The target is a SiaC family regulatory phosphoprotein domain-containing protein from Marinoscillum, possibly just one domain of it: MTVNQHSSRPYNLDSLSLMVSHFGTRVIEPTPKTPFVCYDEFNQVLMVKGNSTNPDMQKFYHEILTDVKANLEETDQLTVSFYFQNINTSTAKVLFDFFKYLRSMRAVGKRIHVIWSAEADNEMMETGRDFAEIYDMDFHYLAA

The starting design is a nanobody: EVQLVESGGGLVQAGGSLRLSCVASGIIYINFGMAWYRQPPGNERDWVATILFNRTKYADSVKGRFTVSRDNAKNTLYLQMNSLEPEDTATYYCWDLFFDIWGQGTLVTVSS

Here is the predicted structure of the unmutated complex.
Amino acid sequence: MTVNQHSSRPYNLDSLSLMVSHFGTRVIEPTPKTPFVCYDEFNQVLMVKGNSTNPDMQKFYHEILTDVKANLEETDQLTVSFYFQNINTSTAKVLFDFFKYLRSMRAVGKRIHVIWSAEADNEMMETGRDFAEIYDMDFHYLAA
Amino acid sequence: EVQLVESGGGLVQAGGSLRLSCVASGIIYINFGMAWYRQPPGNERDWVATILFNRTKYADSVKGRFTVSRDNAKNTLYLQMNSLEPEDTATYYCWDLFFDIWGQGTLVTVSS
């Protein structure tokens, strides 16, 4: 019986992360408590996947989000894609501040596209809807 | 729900060509990291090619013969396979790095 969907990956994440770094994008490797982060400033895409549950997630996100904000002020659009497994209060604080910022950028004419993904039947989907409602933003939702 | 479905596999003679498709259901609005893998009969799954945003990389065994491309309007990833050899016989899978999902695979058989 050969391995098929969802049973295994023959190529580990470390190898793909090396490949991603060679594509000229900025990558932060995931850990059990911090997410994979990929920021492509040329396409203005920020992607975040995994657990975001370290005690000081404000420190974790500070440098990357500072760069994202600086670049957005020089460009006309940003796409942000979130696929969190779990978040904690520290991450929630970061996200509140970030979405507040993105709303202000939309108000001055920037095109902001937010994709919020979660596993099917996962409460994280409701978390995304709560953020979108609080900041009156339209998210695109994907059940993965 | 995001799902991947491969198609385009079949029987082809050595030296021939095939184009595989991987259709992603759902909205792919941004450039994802997607890859092709293959599993030869009785062997482990091997990496074939990756596309990340607008750039591609290939396994040495397929460089110059295979080309990955993407049609975002159709949410489809393609693998163009030329100059096929019997050792290219395998079930080919597409994989999405971000969502960590696989298709069910499409069988390619290359006869001599």

Residues are numbered sequentially along each chain, with no antibody numbering scheme. All structures and binding effects described here are computed, and none is measured.

The nanobody's CDR1 lies against the target's strands around I115 and H140. CDR2 meets the helix carrying target M19 and F23, along with nearby strands. CDR3 reaches target M47, K49 and Y83 and forms a salt bridge with target R9. The framework also takes part, touching target P10 and pairing backbone to backbone with target A143.

Each round mutates the parent sequence, meaning the best design so far. Mutations always refer to the nanobody.

## Round 1: I27K

In CDR1, I27 rests against target H140. What happens with a lysine here?

Prediction: I27K comes out behind the parent sequence. The variant cannot be placed reliably on the target, so its contacts are unknown. A long, positively charged side chain may be hard to accommodate at this spot.

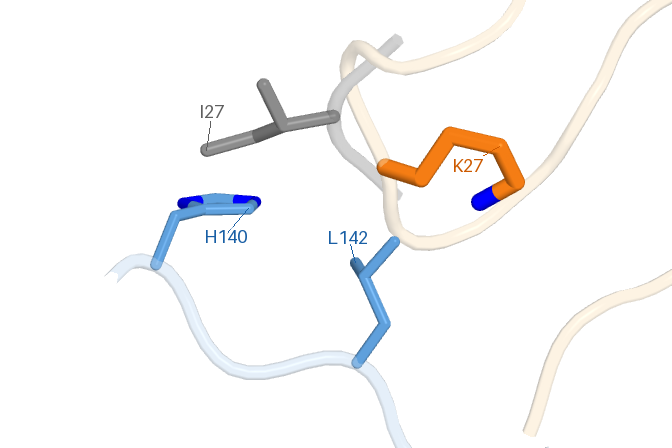
I27K near target H140 and L142, with the old side chain in gray, the new one in orange and target residues in blue. Only one of the repeated predictions is pictured each time, with dashes for its possible hydrogen bonds; the description keeps to bonds found in a majority of the models.

## Round 2: D100Y

D100 in CDR3 lies against target R9 and forms a salt bridge with it. Can tyrosine take its place?

Prediction: The variant is a poorer predicted binder, and its position on the target is uncertain. A neutral ring cannot offset arginine's charge, so the missing salt bridge is a likely cause.

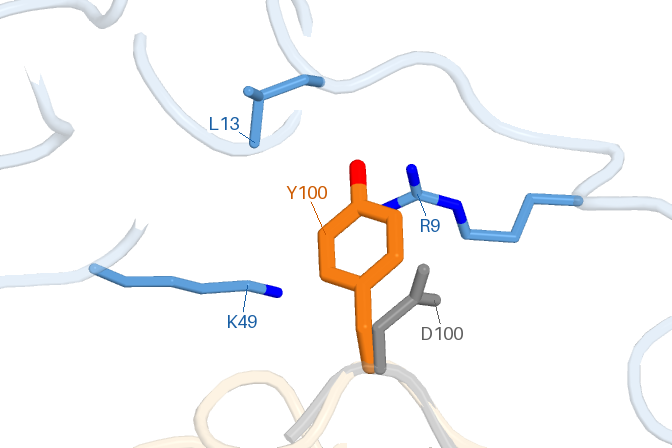
D100Y laid onto the earlier design's pose, with target R9, L13 and K49.

## Round 3: G33P

G33 in CDR1 makes no consistent contact with the target. What does proline do here?

Prediction: G33P comes out ahead and joins the parent sequence. P33 packs against target M47 and the nanobody shifts, so that its W95 meets target D14 while its Y37 leaves target P10. Proline probably helps by adding a compact nonpolar surface and stiffening the backbone.

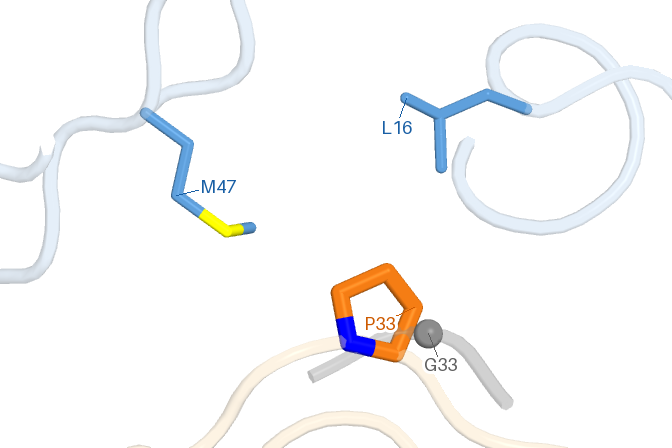
G33P with target L16 and M47.

## Round 4: I51F

I51 in CDR2 only grazes target F23. How does a larger, aromatic side chain fare?

Prediction: I51F is inferior by the score. F51 finds no lasting contact, although the nanobody's F53 gains packing with target T25 and a backbone hydrogen bond to target N43. These contacts do not explain the decline. Position 51 commonly faces a nanobody's core, where a ring might fit less well.

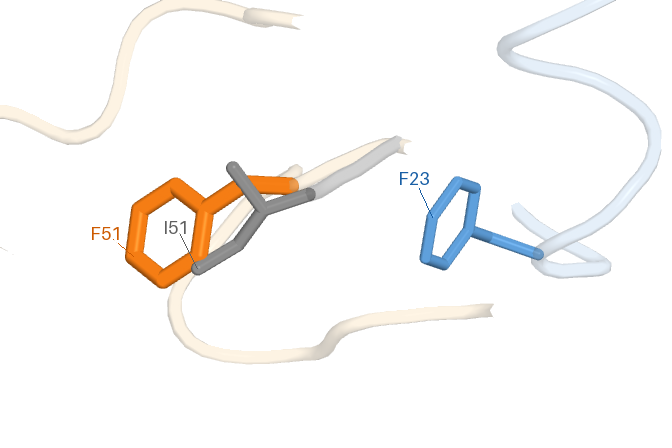
I51F with target F23.

## Round 5: G26Y+F53R

G26 in CDR1 brushes target H140 and L142, while F53 in CDR2 sits on target N43 and V45. What follows when they become tyrosine and arginine?

Prediction: The pair falls behind the parent sequence. Y26 makes no stable contact, and R53 hydrogen-bonds to target N43 but gives up V45. The pose moves, separating the nanobody's P33 from target M47 and its W95 from target D14, while a few contacts form elsewhere. Lost nonpolar packing may matter, but neither mutation can be blamed individually.

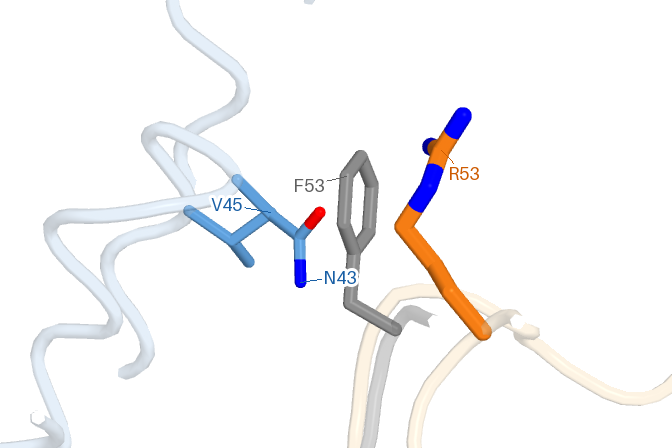
F53R with target N43 and V45.

## Round 6: K57P+F98W

K57 in CDR2 lies along target H22 and F23. F98 in CDR3 packs against target M47, V48, K49 and Y83, with a backbone hydrogen bond to K49. How do proline and tryptophan compare?

Prediction: Together they make a poorer predicted binder. W98 keeps the old contacts and adds target S81, F82 and a hydrogen bond to S117. P57 touches target M19 instead of H22 and F23, and in the shifted pose the nanobody's T50 also loses target F23. A disturbed fit along the helix may outweigh the new contacts, though the two mutations' effects cannot be separated.

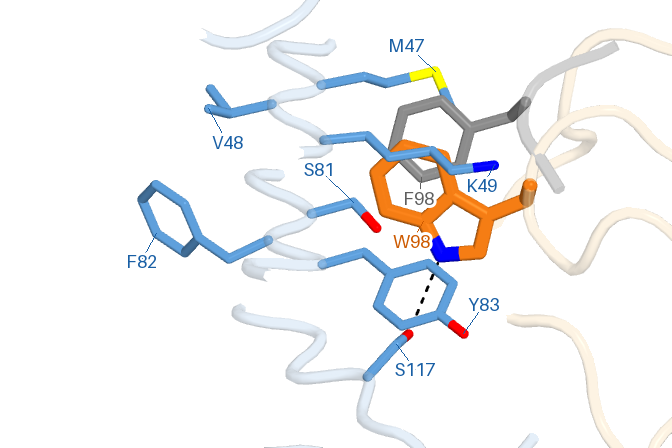
F98W with target M47, V48, K49, S81, F82, Y83 and S117.

## Round 7: F32Q

The ring of F32 in CDR1 contacts target S81 and L142. What if it becomes a polar glutamine?

Prediction: F32Q is predicted to be tolerated, scoring about level with the parent sequence, which stays as it is. Q32 only skims target M47, but the pose adjusts and the nanobody's I30 packs against that methionine. This may compensate for the missing ring.

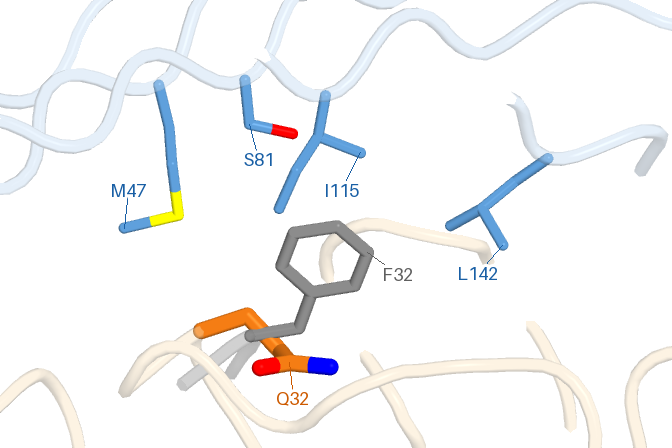
F32Q with target M47, S81, I115 and L142.

## Round 8: W95N

W95, at the base of CDR3, leans on target D14. Will asparagine serve in its place?

Prediction: W95N is predicted to be severely damaging, and no dependable pose emerges. The contact with target D14 seems too little to explain this, so the large ring may also support the shape of the nanobody's binding surface.

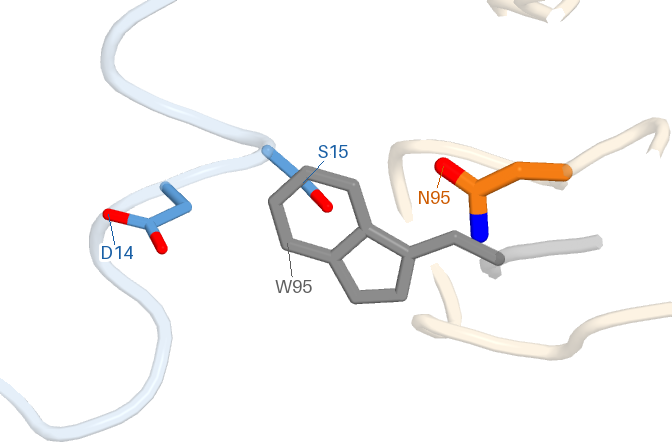
W95N with target D14 and S15.

## Round 9: I30W+R55N

I30 in CDR1 touches target I115. R55 in CDR2 packs against target F23, hydrogen-bonds to its backbone and forms a salt bridge with target D40. What do tryptophan and asparagine bring?

Prediction: This variant is inferior by the score. W30 has no regular partner, and N55 retains only the packing with target F23. As the pose shifts, the nanobody's W95 trades target D14 for Y11. Asparagine lacks arginine's reach and charge, which may contribute, but so may the change at position 30.

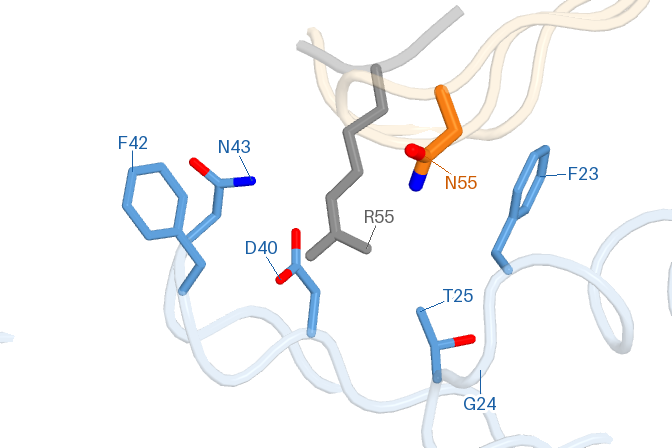
R55N with target F23, D40 and neighboring residues.

## Round 10: I51T+F98E

I51 has just a glancing contact with target F23, whereas F98 lies across target M47, V48, K49 and Y83. What is the effect of threonine and glutamate?

Prediction: The pair comes out far behind, with no well-defined placement. Glutamate might seem to suit target K49, but it replaces a ring on a largely nonpolar patch with a charge that is costly to bury. That is one plausible cause, and I51T may be another.

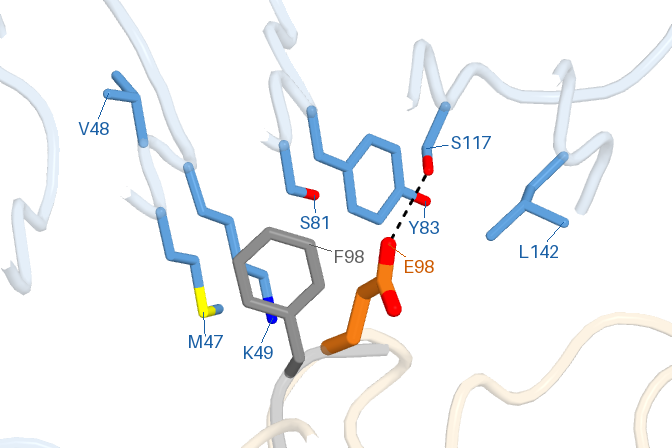
F98E with target M47, K49, Y83 and neighboring residues.

## Round 11: Y29N+R55G

Y29 in CDR1 rests on target H113, and R55 engages target F23 and D40. How does the design respond to asparagine and glycine?

Prediction: It becomes a much poorer predicted binder, and the modelled pose is unreliable. Glycine removes all of arginine's side-chain interactions and may loosen CDR2, while asparagine removes a ring from CDR1. Either or both could be responsible.

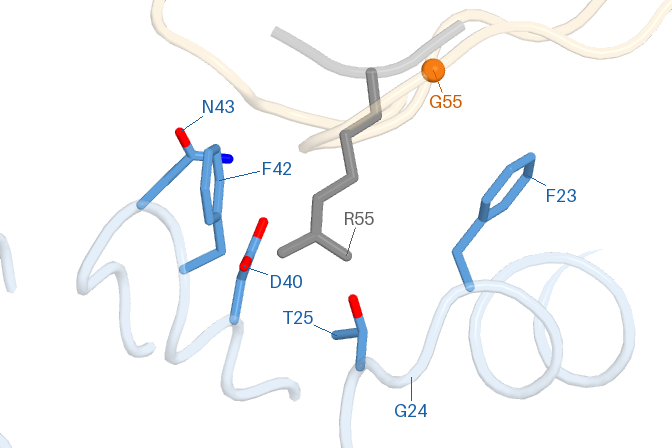
R55G with target F23, D40 and neighboring residues.

## Round 12: F98E+D100M

In CDR3, F98 covers the patch around target M47 and Y83, and D100 pairs with target R9. What if the negative charge moves to position 98 and methionine fills position 100?

Prediction: The combination is predicted to be highly damaging and leaves the binding mode unresolved. It probably sacrifices both the aromatic packing and the salt bridge. Both variants carrying F98E fare badly, which casts suspicion on that mutation without isolating it.

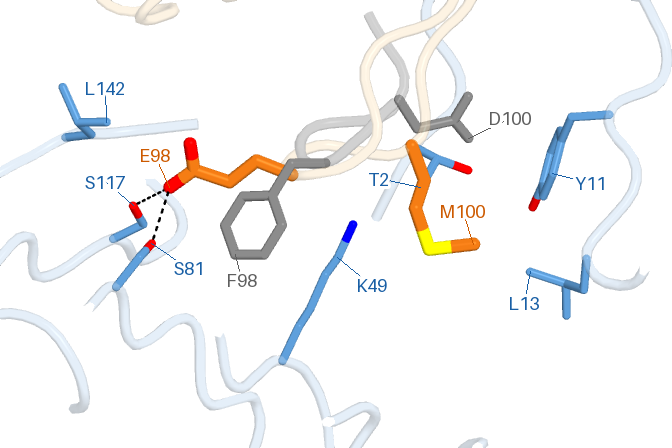
F98E+D100M with target Y11, L13, K49, S81 and other nearby residues.

## Round 13: I51R

I51 sits at the fringe of target F23. How does a long, charged arginine do here?

Prediction: I51R is far inferior by the score, and the nanobody has no clear position on the target. Losing so slight a contact hardly explains this. As with I51F, the trouble may lie within the nanobody, where a buried charge would be especially disruptive.

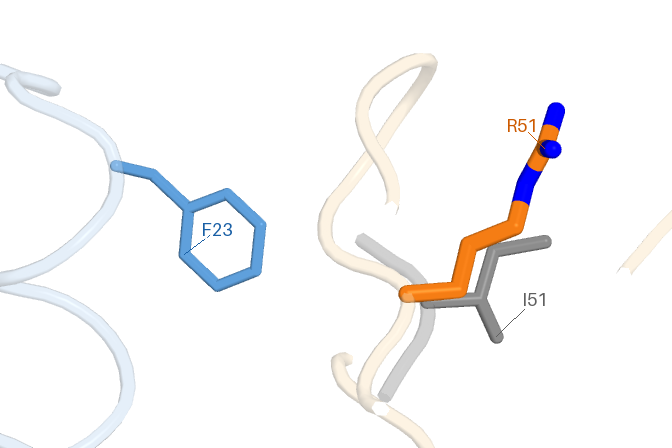
I51R with target F23.

## Round 14: Y29F+F99L

Y29 contacts target H113, and F99 in CDR3 packs against target Y83, S117, L142 and A144. What comes of removing the tyrosine's hydroxyl and exchanging the ring at 99 for leucine?

Prediction: The pair comes out far ahead, and both mutations enter the parent sequence. F29 has no persistent contact, and L99 keeps only target Y83 and A144. The nanobody resettles, with its E1 reaching target A120 and its W95 leaving target D14. The contacts do not account for so large a gain. A smaller residue at 99 may ease the fit, but the credit belongs to the pair.

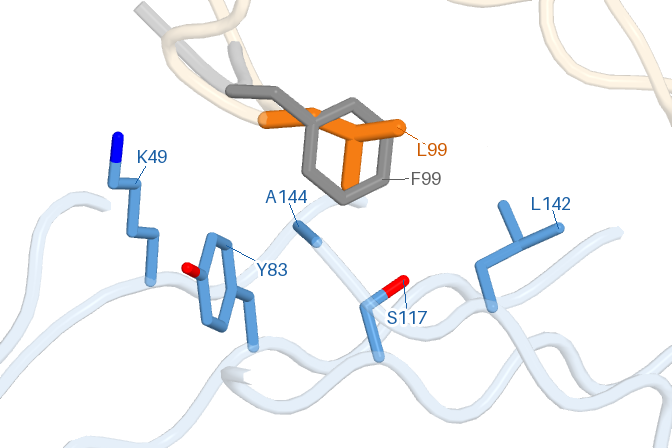
F99L with target K49, Y83, S117, L142 and A144.

## Round 15: P33R

In the current parent sequence, P33 sits against target V20 and M47. What does arginine do in this space?

Prediction: P33R is a far poorer predicted binder. R33 makes only marginal contact with target M47. The pose shifts, and the nanobody's F32 loses target L142 while its W47 loses target M19. A long, charged side chain probably fits badly between these nonpolar residues.

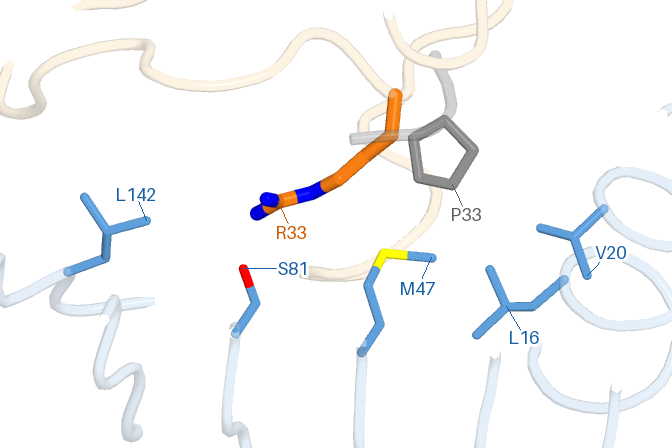
P33R with target L16, V20, M47, S81 and L142.

## Round 16: I27S

I27 still rests against target H140. What happens with a small, polar serine?

Prediction: I27S is predicted to be advantageous and is kept. S27 only brushes target L142, but the pose moves. The nanobody's F32 gains target M47, its P33 trades target V20 for M19, its W47 trades target M19 for H22, and its E1 leaves target A120. Given the result with lysine, a small, uncharged residue may leave CDR1 room to settle.

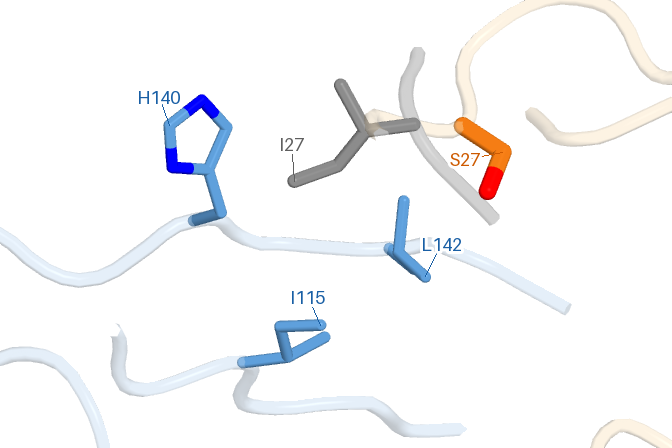
I27S with target I115, H140 and L142.

## What this target wants

The best design carries I27S+Y29F+G33P+F99L. It is a far better predicted binder than the start, and its interface is modelled with confidence.

Its sequence is: EVQLVESGGGLVQAGGSLRLSCVASGSIFINFPMAWYRQPPGNERDWVATILFNRTKYADSVKGRFTVSRDNAKNTLYLQMNSLEPEDTATYYCWDLFLDIWGQGTLVTVSS

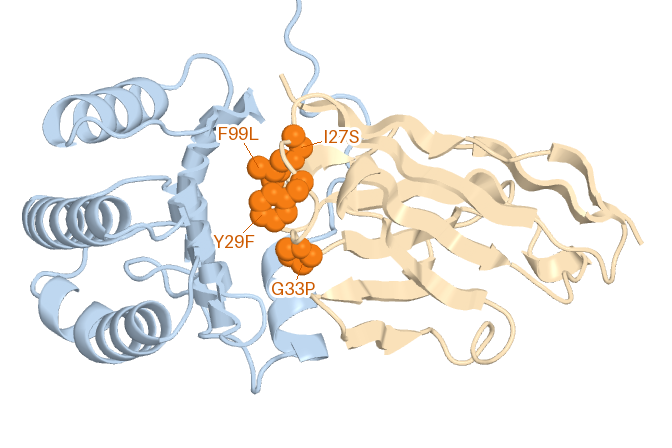
The final complex, with the target in pale blue, the nanobody in pale orange and side chains that differ from the start as orange spheres.

The predictions favor nonpolar side chains across the target's strands and adjoining helix. The nanobody's F98 covers the patch around target M47 and Y83 and holds K49 through a backbone hydrogen bond. Its compact P33 sits between target M19 and M47, while its L52 and F53 together span target F23, C38 and V45. Its W95 and L97 meet the start of the helix around target S15 and L18.

Around this center, the predictions favor an acidic residue at nanobody position 100, facing target R9, and a small, neutral one at 27. Leucine at 99 and phenylalanine at 29 are supported as a pair. Isoleucine is preferred at 51 despite hardly meeting the target, and position 32 tolerates glutamine. Arginine at 55 has only tentative support, since it is never changed alone and finishes near the like-charged target R26.

The changes the predictions disfavor are lysine at 27, arginine at 33, arginine or phenylalanine at 51, asparagine at 95, tyrosine at 100 and, probably, glutamate at 98. Overall, they favor a nonpolar center that fits without crowding, even where a smaller side chain makes fewer contacts.